A nanobody against a STAS-like domain-containing protein

The target was a STAS-like domain-containing protein from an unclassified Mucilaginibacter, possibly one domain of a longer chain. The binding site spread across helices and neighbouring strands and loops, mixing hydrophobic, polar and charged side chains.

Target sequence: MSIKIVEVINSRNAMFHPDGLKLYTAIINELNNGAKKVQVDFSDIMVLTTQFLNASFGKLMMEKGMVYFYDKVDVISTDHLKTYNEKFNWVVDNIKNKDSYKPFLNMALS

Starting nanobody: QVQLQESGGGLVQPGGSLRLSCAASGTNFRLLNMGWYRQAPGKERELVASITSRDTIAYAESVEGRFTISRDNVKNTLYLQMNSLKPEDTAMYYCRDFNYLSWGQGTQVTVSS

Backbone model:
Amino acid sequence: MSIKIVEVINSRNAMFHPDGLKLYTAIINELNNGAKKVQVDFSDIMVLTTQFLNASFGKLMMEKGMVYFYDKVDVISTDHLKTYNEKFNWVVDNIKNKDSYKPFLNMALS
Amino acid sequence: QVQLQESGGGLVQPGGSLRLSCAASGTNFRLLNMGWYRQAPGKERELVASITSRDTIAYAESVEGRFTISRDNVKNTLYLQMNSLKPEDTAMYYCRDFNYLSWGQGTQVTVSS
């Protein structure tokens, strides 16, 4: 199953949290419909932000875990986005910190 | 393009240890997010461990505490240290890069008395 982001969000700019949620919903819908794996295609995307990735891949990782994400999602066509890997890794680092940091954060902030 | 070659598989007794290696070439290894998968006979391939280029690590529950993923960016090599091996760990083990979606050819691990 392949999901082309520009078609999901009707834009070449993957920048905003609400558009990230549209991608998240598209991925979950395909998985709930029985897809064993979903390809997420960044073709024609011109701008990418961590805000968009947090709301899409980040949300999936937080809800289902990193192992589930790598088992169910392949990401393709990112070579034209020179900062993709850095932004993806930033999202992963923040998710991992929240999974193991959450009790400490509640203590520090409350 | 990235080329991946696994090695270090073999036959071990239950409770034994093995260290798998995955040599990578054809790209800048230090920037890759990578993982180890395994496929037991009659089962689907499953991720057992992953590591990002910033050393953020995740394990499947079935191997956590027994397996350790690591990387050496000088030798362009991904490792899987497997301790306390059980018969259910018997599988073909594959290295994968998550950036270009390349697979290695696999190395067999057999845990049998």
């Amino acid at each position: 199953m392949s999901i082309k982001i520009v078609e999901v969000i009707n834009s070449r700019n993957a920048m905003f949290h609400p558009d990230g949620l549209k991608l998240y919903t598209a991925i979950i819908n395909e998985l709930n419909n029985g897809a064993k794996k979903v390809q997420v295609d960044f073709s024609d995307i011109m701008v990418l932000t961590t805000q968009f990735l947090n709301a899409s891949f980040g949300k999936l990782m937080m809800e289902k875990g990193m192992v589930y994400f790598y088992d169910k999602v392949d990401v393709i066509s990112t070579d034209h986005l020179k900062t993709y890997n850095e932004k993806f890794n930033w999202v992963v680092d923040n998710i991992k910190n929240k999974d193991s940091y959450k009790p400490f954060l509640n203590m520090a902030l409350s | 393009q990235v080329q991946l070659q696994e090695s270090g598989g073999g036959l071990v007794q239950p409770g034994g240890s093995l260290r798998l290696s995955c040599a990578a070439s054809g790209t800048n290894f230090r920037l890759l997010n990578m993982g180890w998968y395994r496929q037991a006979p009659g089962k689907e391939r499953e991720l057992v461990a992953s590591i990002t280029s910033r050393d953020t690590i995740a394990y499947a529950e079935s191997v956590e505490g027994r397996f350790t993923i690591s990387r050496d960016n000088v030798k362009n090599t991904l490792y899987l240290q497997m301790n306390s091996l059980k018969p259910e760990d018997t599988a073909m083990y594959y290295c994968r890069d998550f950036n270009y979606l390349s697979w290695g050819q696999g190395t067999q691990v057999t845990v049998s008395s």

All structures and mutation effects here were computed by a predictive model, and none was measured. Residues are numbered sequentially along each chain, without an antibody numbering scheme.

In the starting model, the binder's L47, S50 and F98 gathered around target Y70. Its CDR1 and CDR2 loops met target N89, D93 and K96, while CDR3 reached target D74 and N85. Each round applied a mutation to the running best, beginning with this design.

Round 1 made Y100K in CDR3, which was predicted to improve binding and was carried forward. The tyrosine had only grazed target D79, and the lysine found no stable partner in this model. Attraction toward the acidic D79 was a plausible reason for the gain, and binder L101 also picked up contact with target I76.

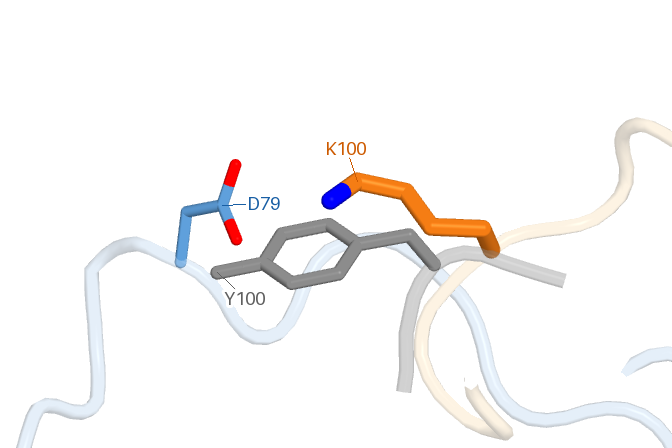
Y100K is shown near target D79, with the old side chain gray, the new one orange and the target blue. The close-ups each come from a single predicted structure, whose polar contacts are dashed; some don't hold up in repeat predictions, and the text doesn't count them.

In round 2, T56N in CDR2 was predicted to be neutral, so the running best stood. Like threonine, asparagine lay against target V92 and hydrogen-bonded to D93. Its contact with target K96 was lost, as was that of binder A58 with target M66, apparently at little cost.

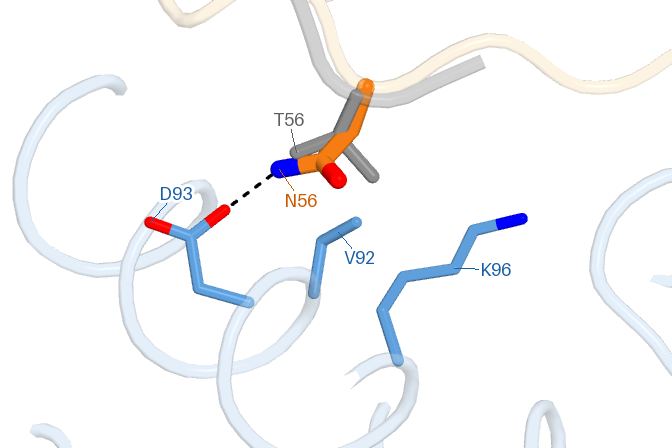
T56N is shown with target V92, D93 and K96.

Round 3 tried T52H in CDR2, which was predicted to weaken binding sharply. Threonine had rested against target N89, but with histidine the binder could not be placed reliably. The ring may have needed more room than was available.

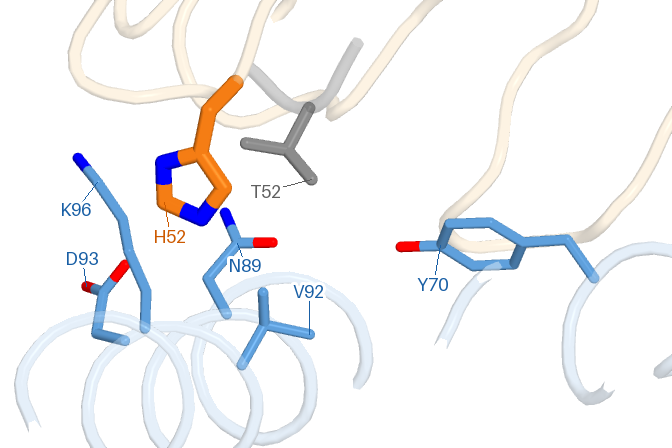
T52H is shown with target residues including Y70, N89 and V92.

L101Y in CDR3, in round 4, was predicted to be strongly deleterious. Leucine had touched target D74 and I76, whereas tyrosine touched only D74. That difference alone need not explain the drop; the large, rigid ring may have fitted poorly against this strand.

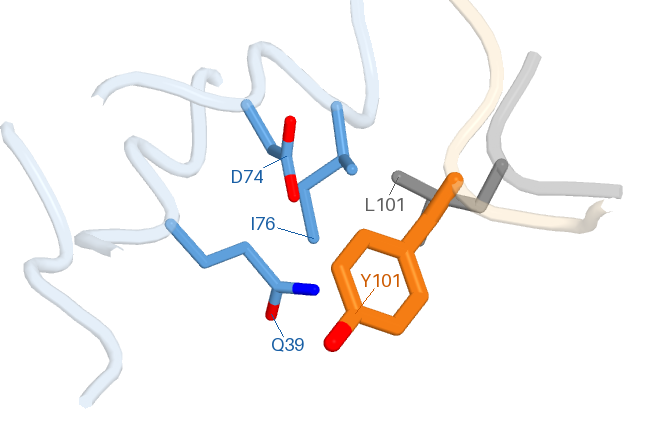
L101Y is shown with target Q39, D74 and I76.

Round 5 brought T52Q, predicted to impair binding severely. Replacing the threonine beside target N89 again left the binding geometry uncertain. Glutamine and histidine both reach farther than threonine, which suggested a preference for a compact side chain.

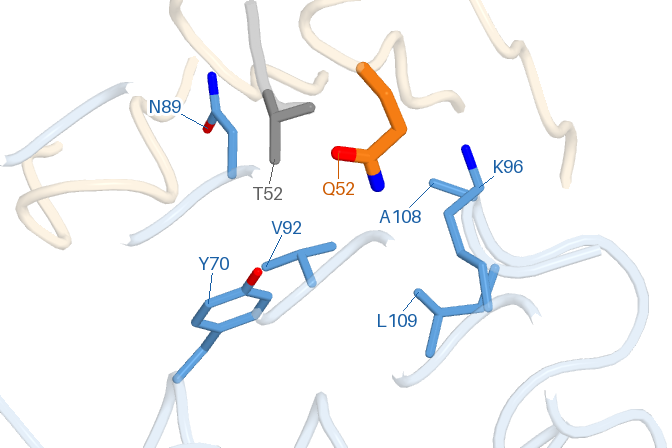
T52Q is shown with target residues including Y70, N89, V92 and K96.

In round 6, T56H was predicted to weaken binding. Histidine kept threonine's contacts with target V92 and K96 and its hydrogen bond to D93, and added packing against D93. Binder N99 also gained contact with target Y84, so the contacts did not explain the decline.

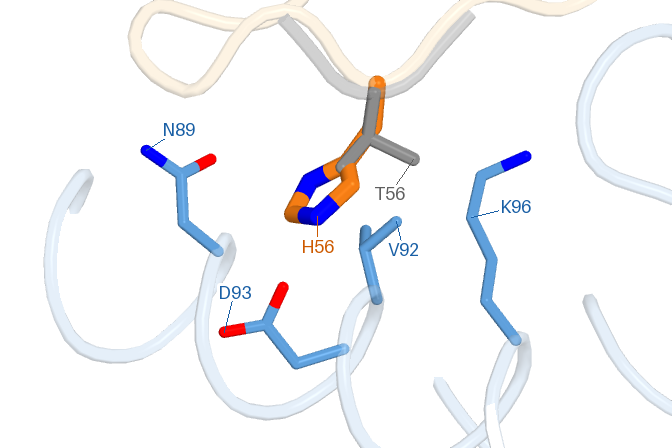
T56H is shown with target N89, V92, D93 and K96.

Round 7 made R54G in CDR2, which was predicted to be highly deleterious. Arginine had lain against target N89 and formed a salt bridge with D93. Glycine offers neither reach nor charge and can loosen a loop, any of which might explain why no dependable complex emerged.

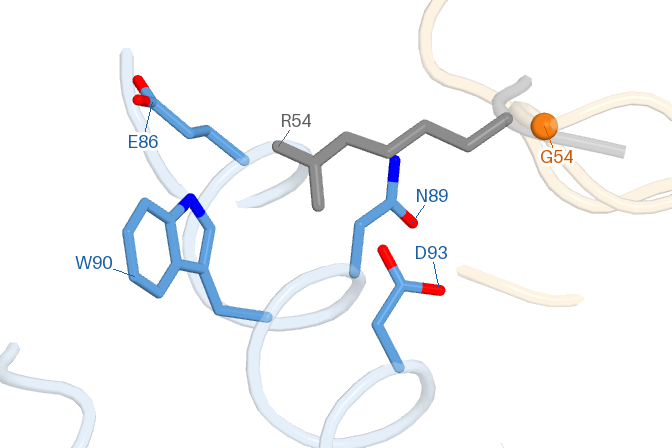
R54G is shown with target E86, N89, W90 and D93.

N33S in CDR1 followed in round 8 and was predicted to weaken binding greatly. Asparagine had hydrogen-bonded to target N89, while the serine variant had no clear placement. Serine is also polar, but its shorter side chain probably could not reproduce the amide's geometry.

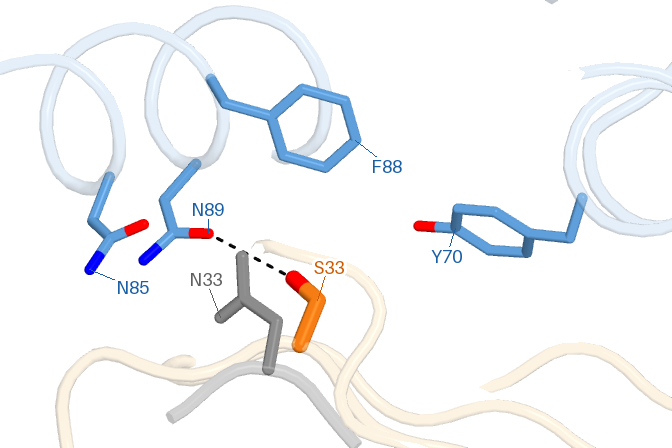
N33S is shown with target Y70, N85, F88 and N89.

In round 9, I57P in CDR2 was predicted to impair binding severely. The isoleucine's backbone had hydrogen-bonded to target K96. Proline lacks a backbone amide hydrogen and restricts the chain's shape, so it may have disrupted that arrangement, though the model was too uncertain to show how.

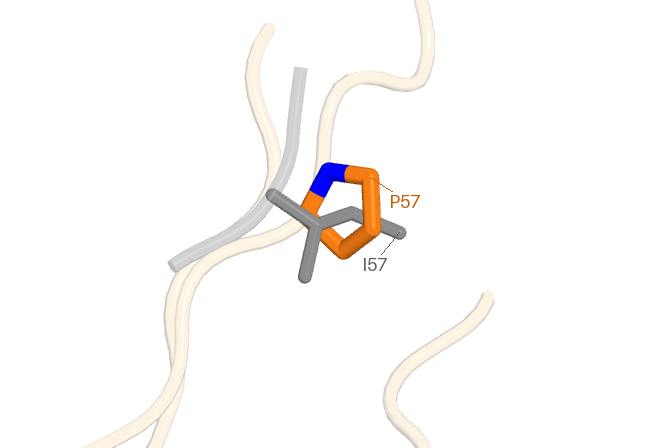
I57P is shown laid onto the earlier design's pose, with no target residue close enough to draw.

Round 10 tested S53W in CDR2, predicted to be strongly deleterious. Serine's hydrogen bond to target N89 gave way to packing by tryptophan, and the binder sat differently on the target. The bulky ring may have forced that shift.

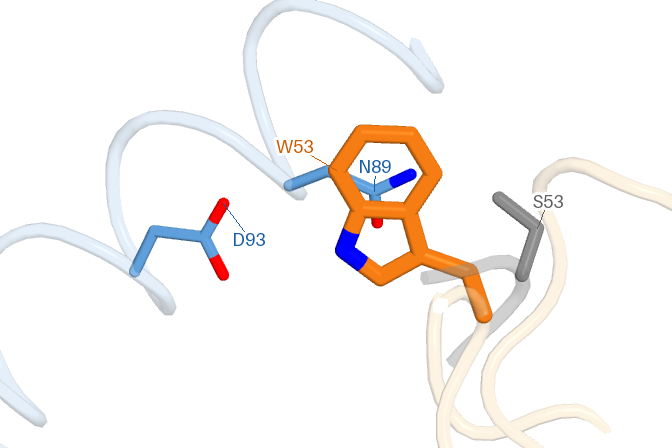
S53W is shown with target N89 and D93.

S50Y in CDR2, in round 11, was predicted to weaken binding markedly. Serine had nestled against target Y70, and the variant yielded no trustworthy arrangement. With binder L47 and F98 already around that ring, there was probably little space for another.

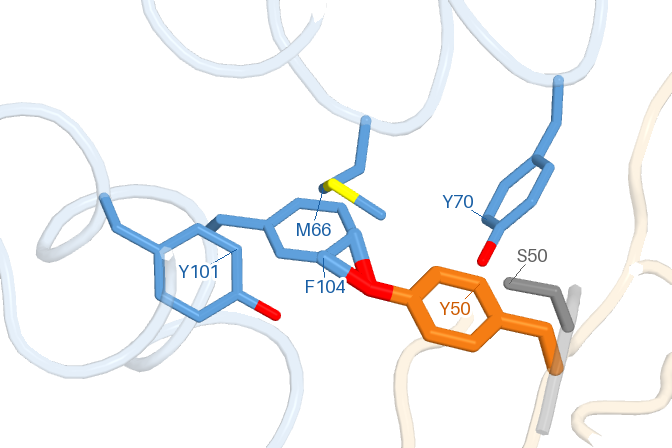
S50Y is shown with target M66, Y70, Y101 and F104.

Round 12 made F98I in CDR3, which was predicted to impair binding greatly. Phenylalanine had leaned on target Y70, but with isoleucine the binder's position was unresolved. Both are hydrophobic, so the flat aromatic shape or its reach seemed to matter.

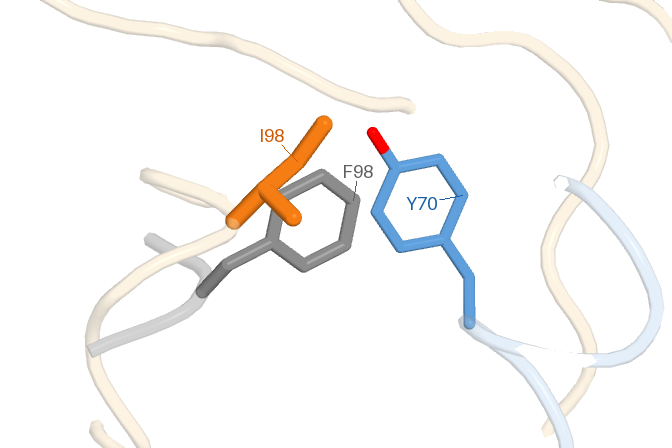
F98I is shown with target Y70.

In round 13, R54M was predicted to be highly deleterious. Methionine retains a long side chain but cannot replace arginine's salt bridge to target D93, and no reliable complex was obtained. Together with R54G, this pointed to a need for the charged group.

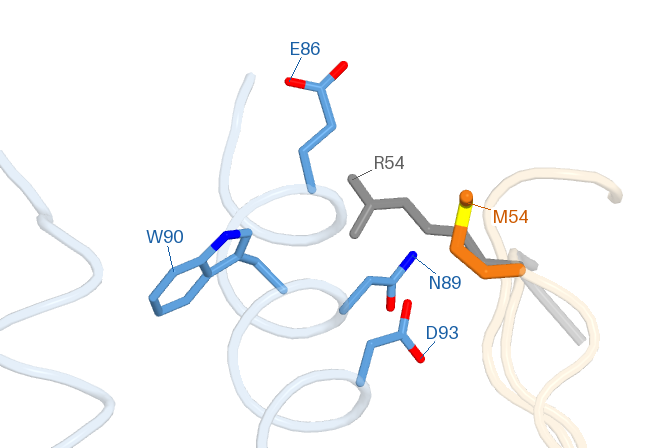
R54M is shown with target E86, N89, W90 and D93.

Round 14 tried L101V, which was predicted to strengthen binding and joined Y100K in the running best. Valine kept leucine's contact with target D74 and lost I76, while binder N99 gained contact with target Y84. Tyrosine had also lost I76, so size was the likelier distinction: a smaller residue may have let CDR3 settle more comfortably.

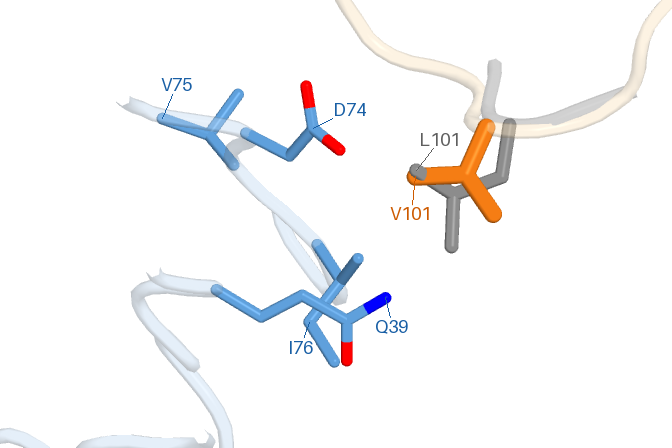
L101V is shown with target Q39, D74, V75 and I76.

A58V in CDR2, in round 15, was predicted to be beneficial and was also kept. Both residues touched target M66, and valine's extra methyl groups may have filled that hydrophobic spot better. Changes in CDR3 could also have contributed, since binder N99 gained a hydrogen bond to target T78 and binder V101 reached target I76.

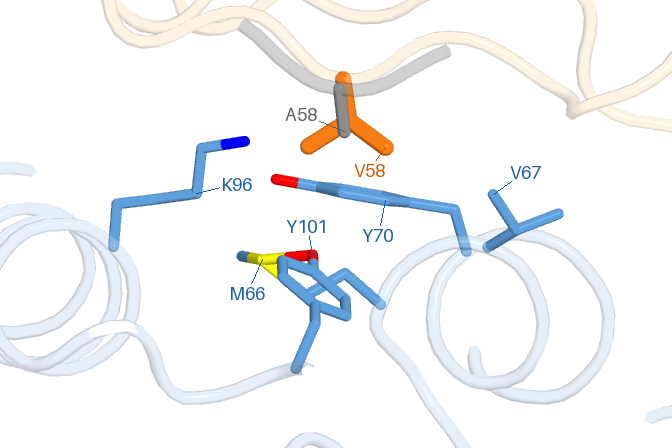
A58V is shown with target residues including M66, V67 and Y70.

In round 16, S53R was predicted to weaken binding sharply. Arginine traded serine's hydrogen bond to target N89 for a salt bridge with target E86, and binder R54 regained packing against N89. As with tryptophan, the result suggested that a larger residue's new contacts could not replace the small hydrogen-bonding partner.

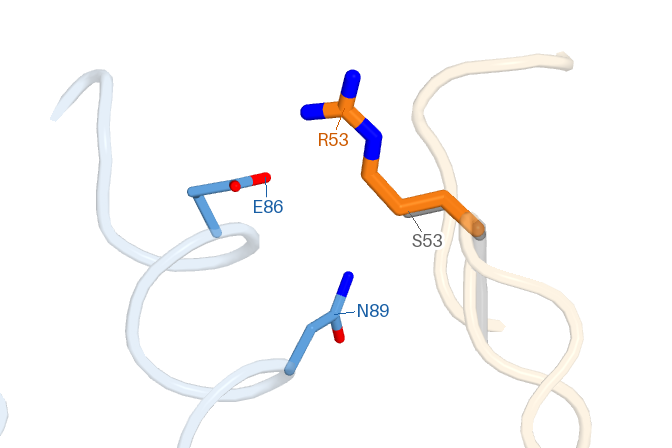
S53R is shown with target E86 and N89.

Round 17 tested N33F, predicted to be strongly deleterious. Phenylalanine's side chain cannot make asparagine's hydrogen bond to target N89, and the variant could not be positioned with confidence. A large nonpolar ring was probably ill suited to this polar spot.

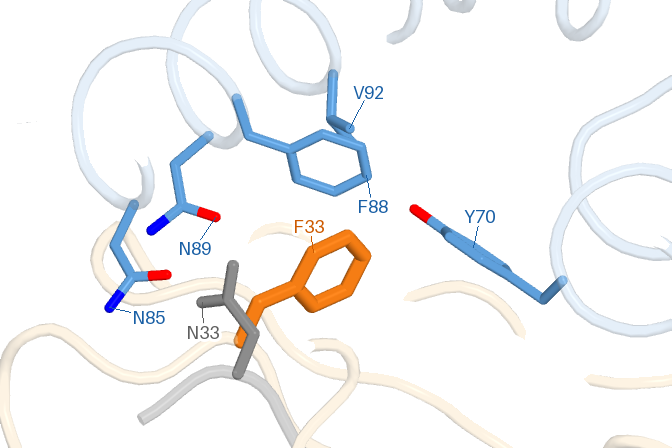
N33F is shown with target Y70, N85, F88, N89 and V92.

In round 18, N33Q was predicted to impair binding severely. Glutamine kept the hydrogen bond to target N89, bonded to both the side chain and backbone of N85, and touched F88. Binder T56 gained packing against target D93, but binder N99 and V101 lost their contacts with target Y84 and D74, respectively. The longer side chain may have made its new bonds at the expense of the fit of CDR3.

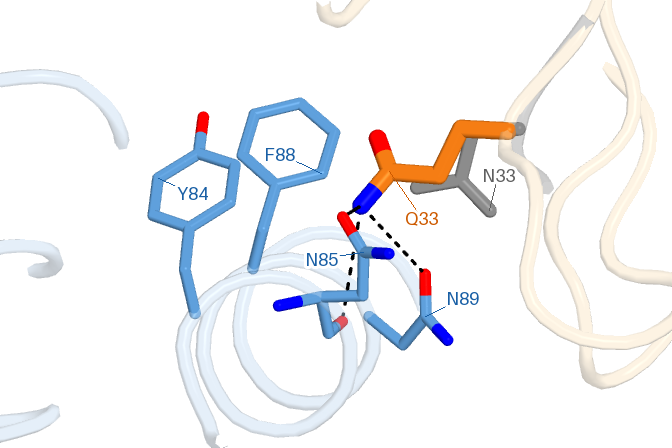
N33Q is shown with target Y84, N85, F88 and N89.

The best design overall was Y100K+L101V+A58V. Together, these mutations were predicted to strengthen binding greatly over the start, and the interface was modelled with confidence.

Final nanobody: QVQLQESGGGLVQPGGSLRLSCAASGTNFRLLNMGWYRQAPGKERELVASITSRDTIVYAESVEGRFTISRDNVKNTLYLQMNSLKPEDTAMYYCRDFNKVSWGQGTQVTVSS

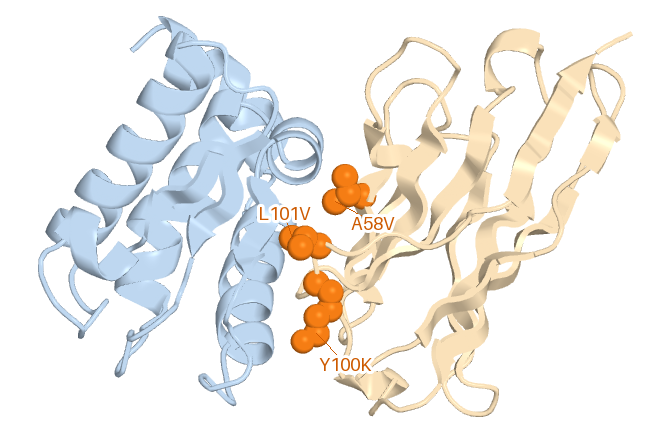
The final complex is shown with the target pale blue, the binder pale orange and the side chains that differ from the start as orange spheres.

So what did this target want from a binder? Around target N89 and D93, the predictions favored closely fitted polar chemistry: asparagine at binder position 33, compact threonine and serine at 52 and 53, and positively charged arginine at 54. Position 56 accepted threonine or asparagine, and position 57 supplied a backbone hydrogen bond to target K96.

Around target Y70 and M66, they favored a small residue at binder position 50, an aromatic ring at 98 and valine at 58. In CDR3 they also preferred valine at 101, against target D74 and I76, and lysine at 100, which formed a salt bridge with target D79 in the final model. Binder Y37, E44, L47, R96 and N99 made contacts too, but were never varied.

The predictions argued against adding bulk at binder positions 33, 50, 52, 53 and 101, shortening N33, removing the charge at 54 or the ring at 98, and placing histidine at 56 or proline at 57. They favored keeping the polar network intact and adjusting size and charge around it, since extra contacts alone were a poor guide to predicted binding.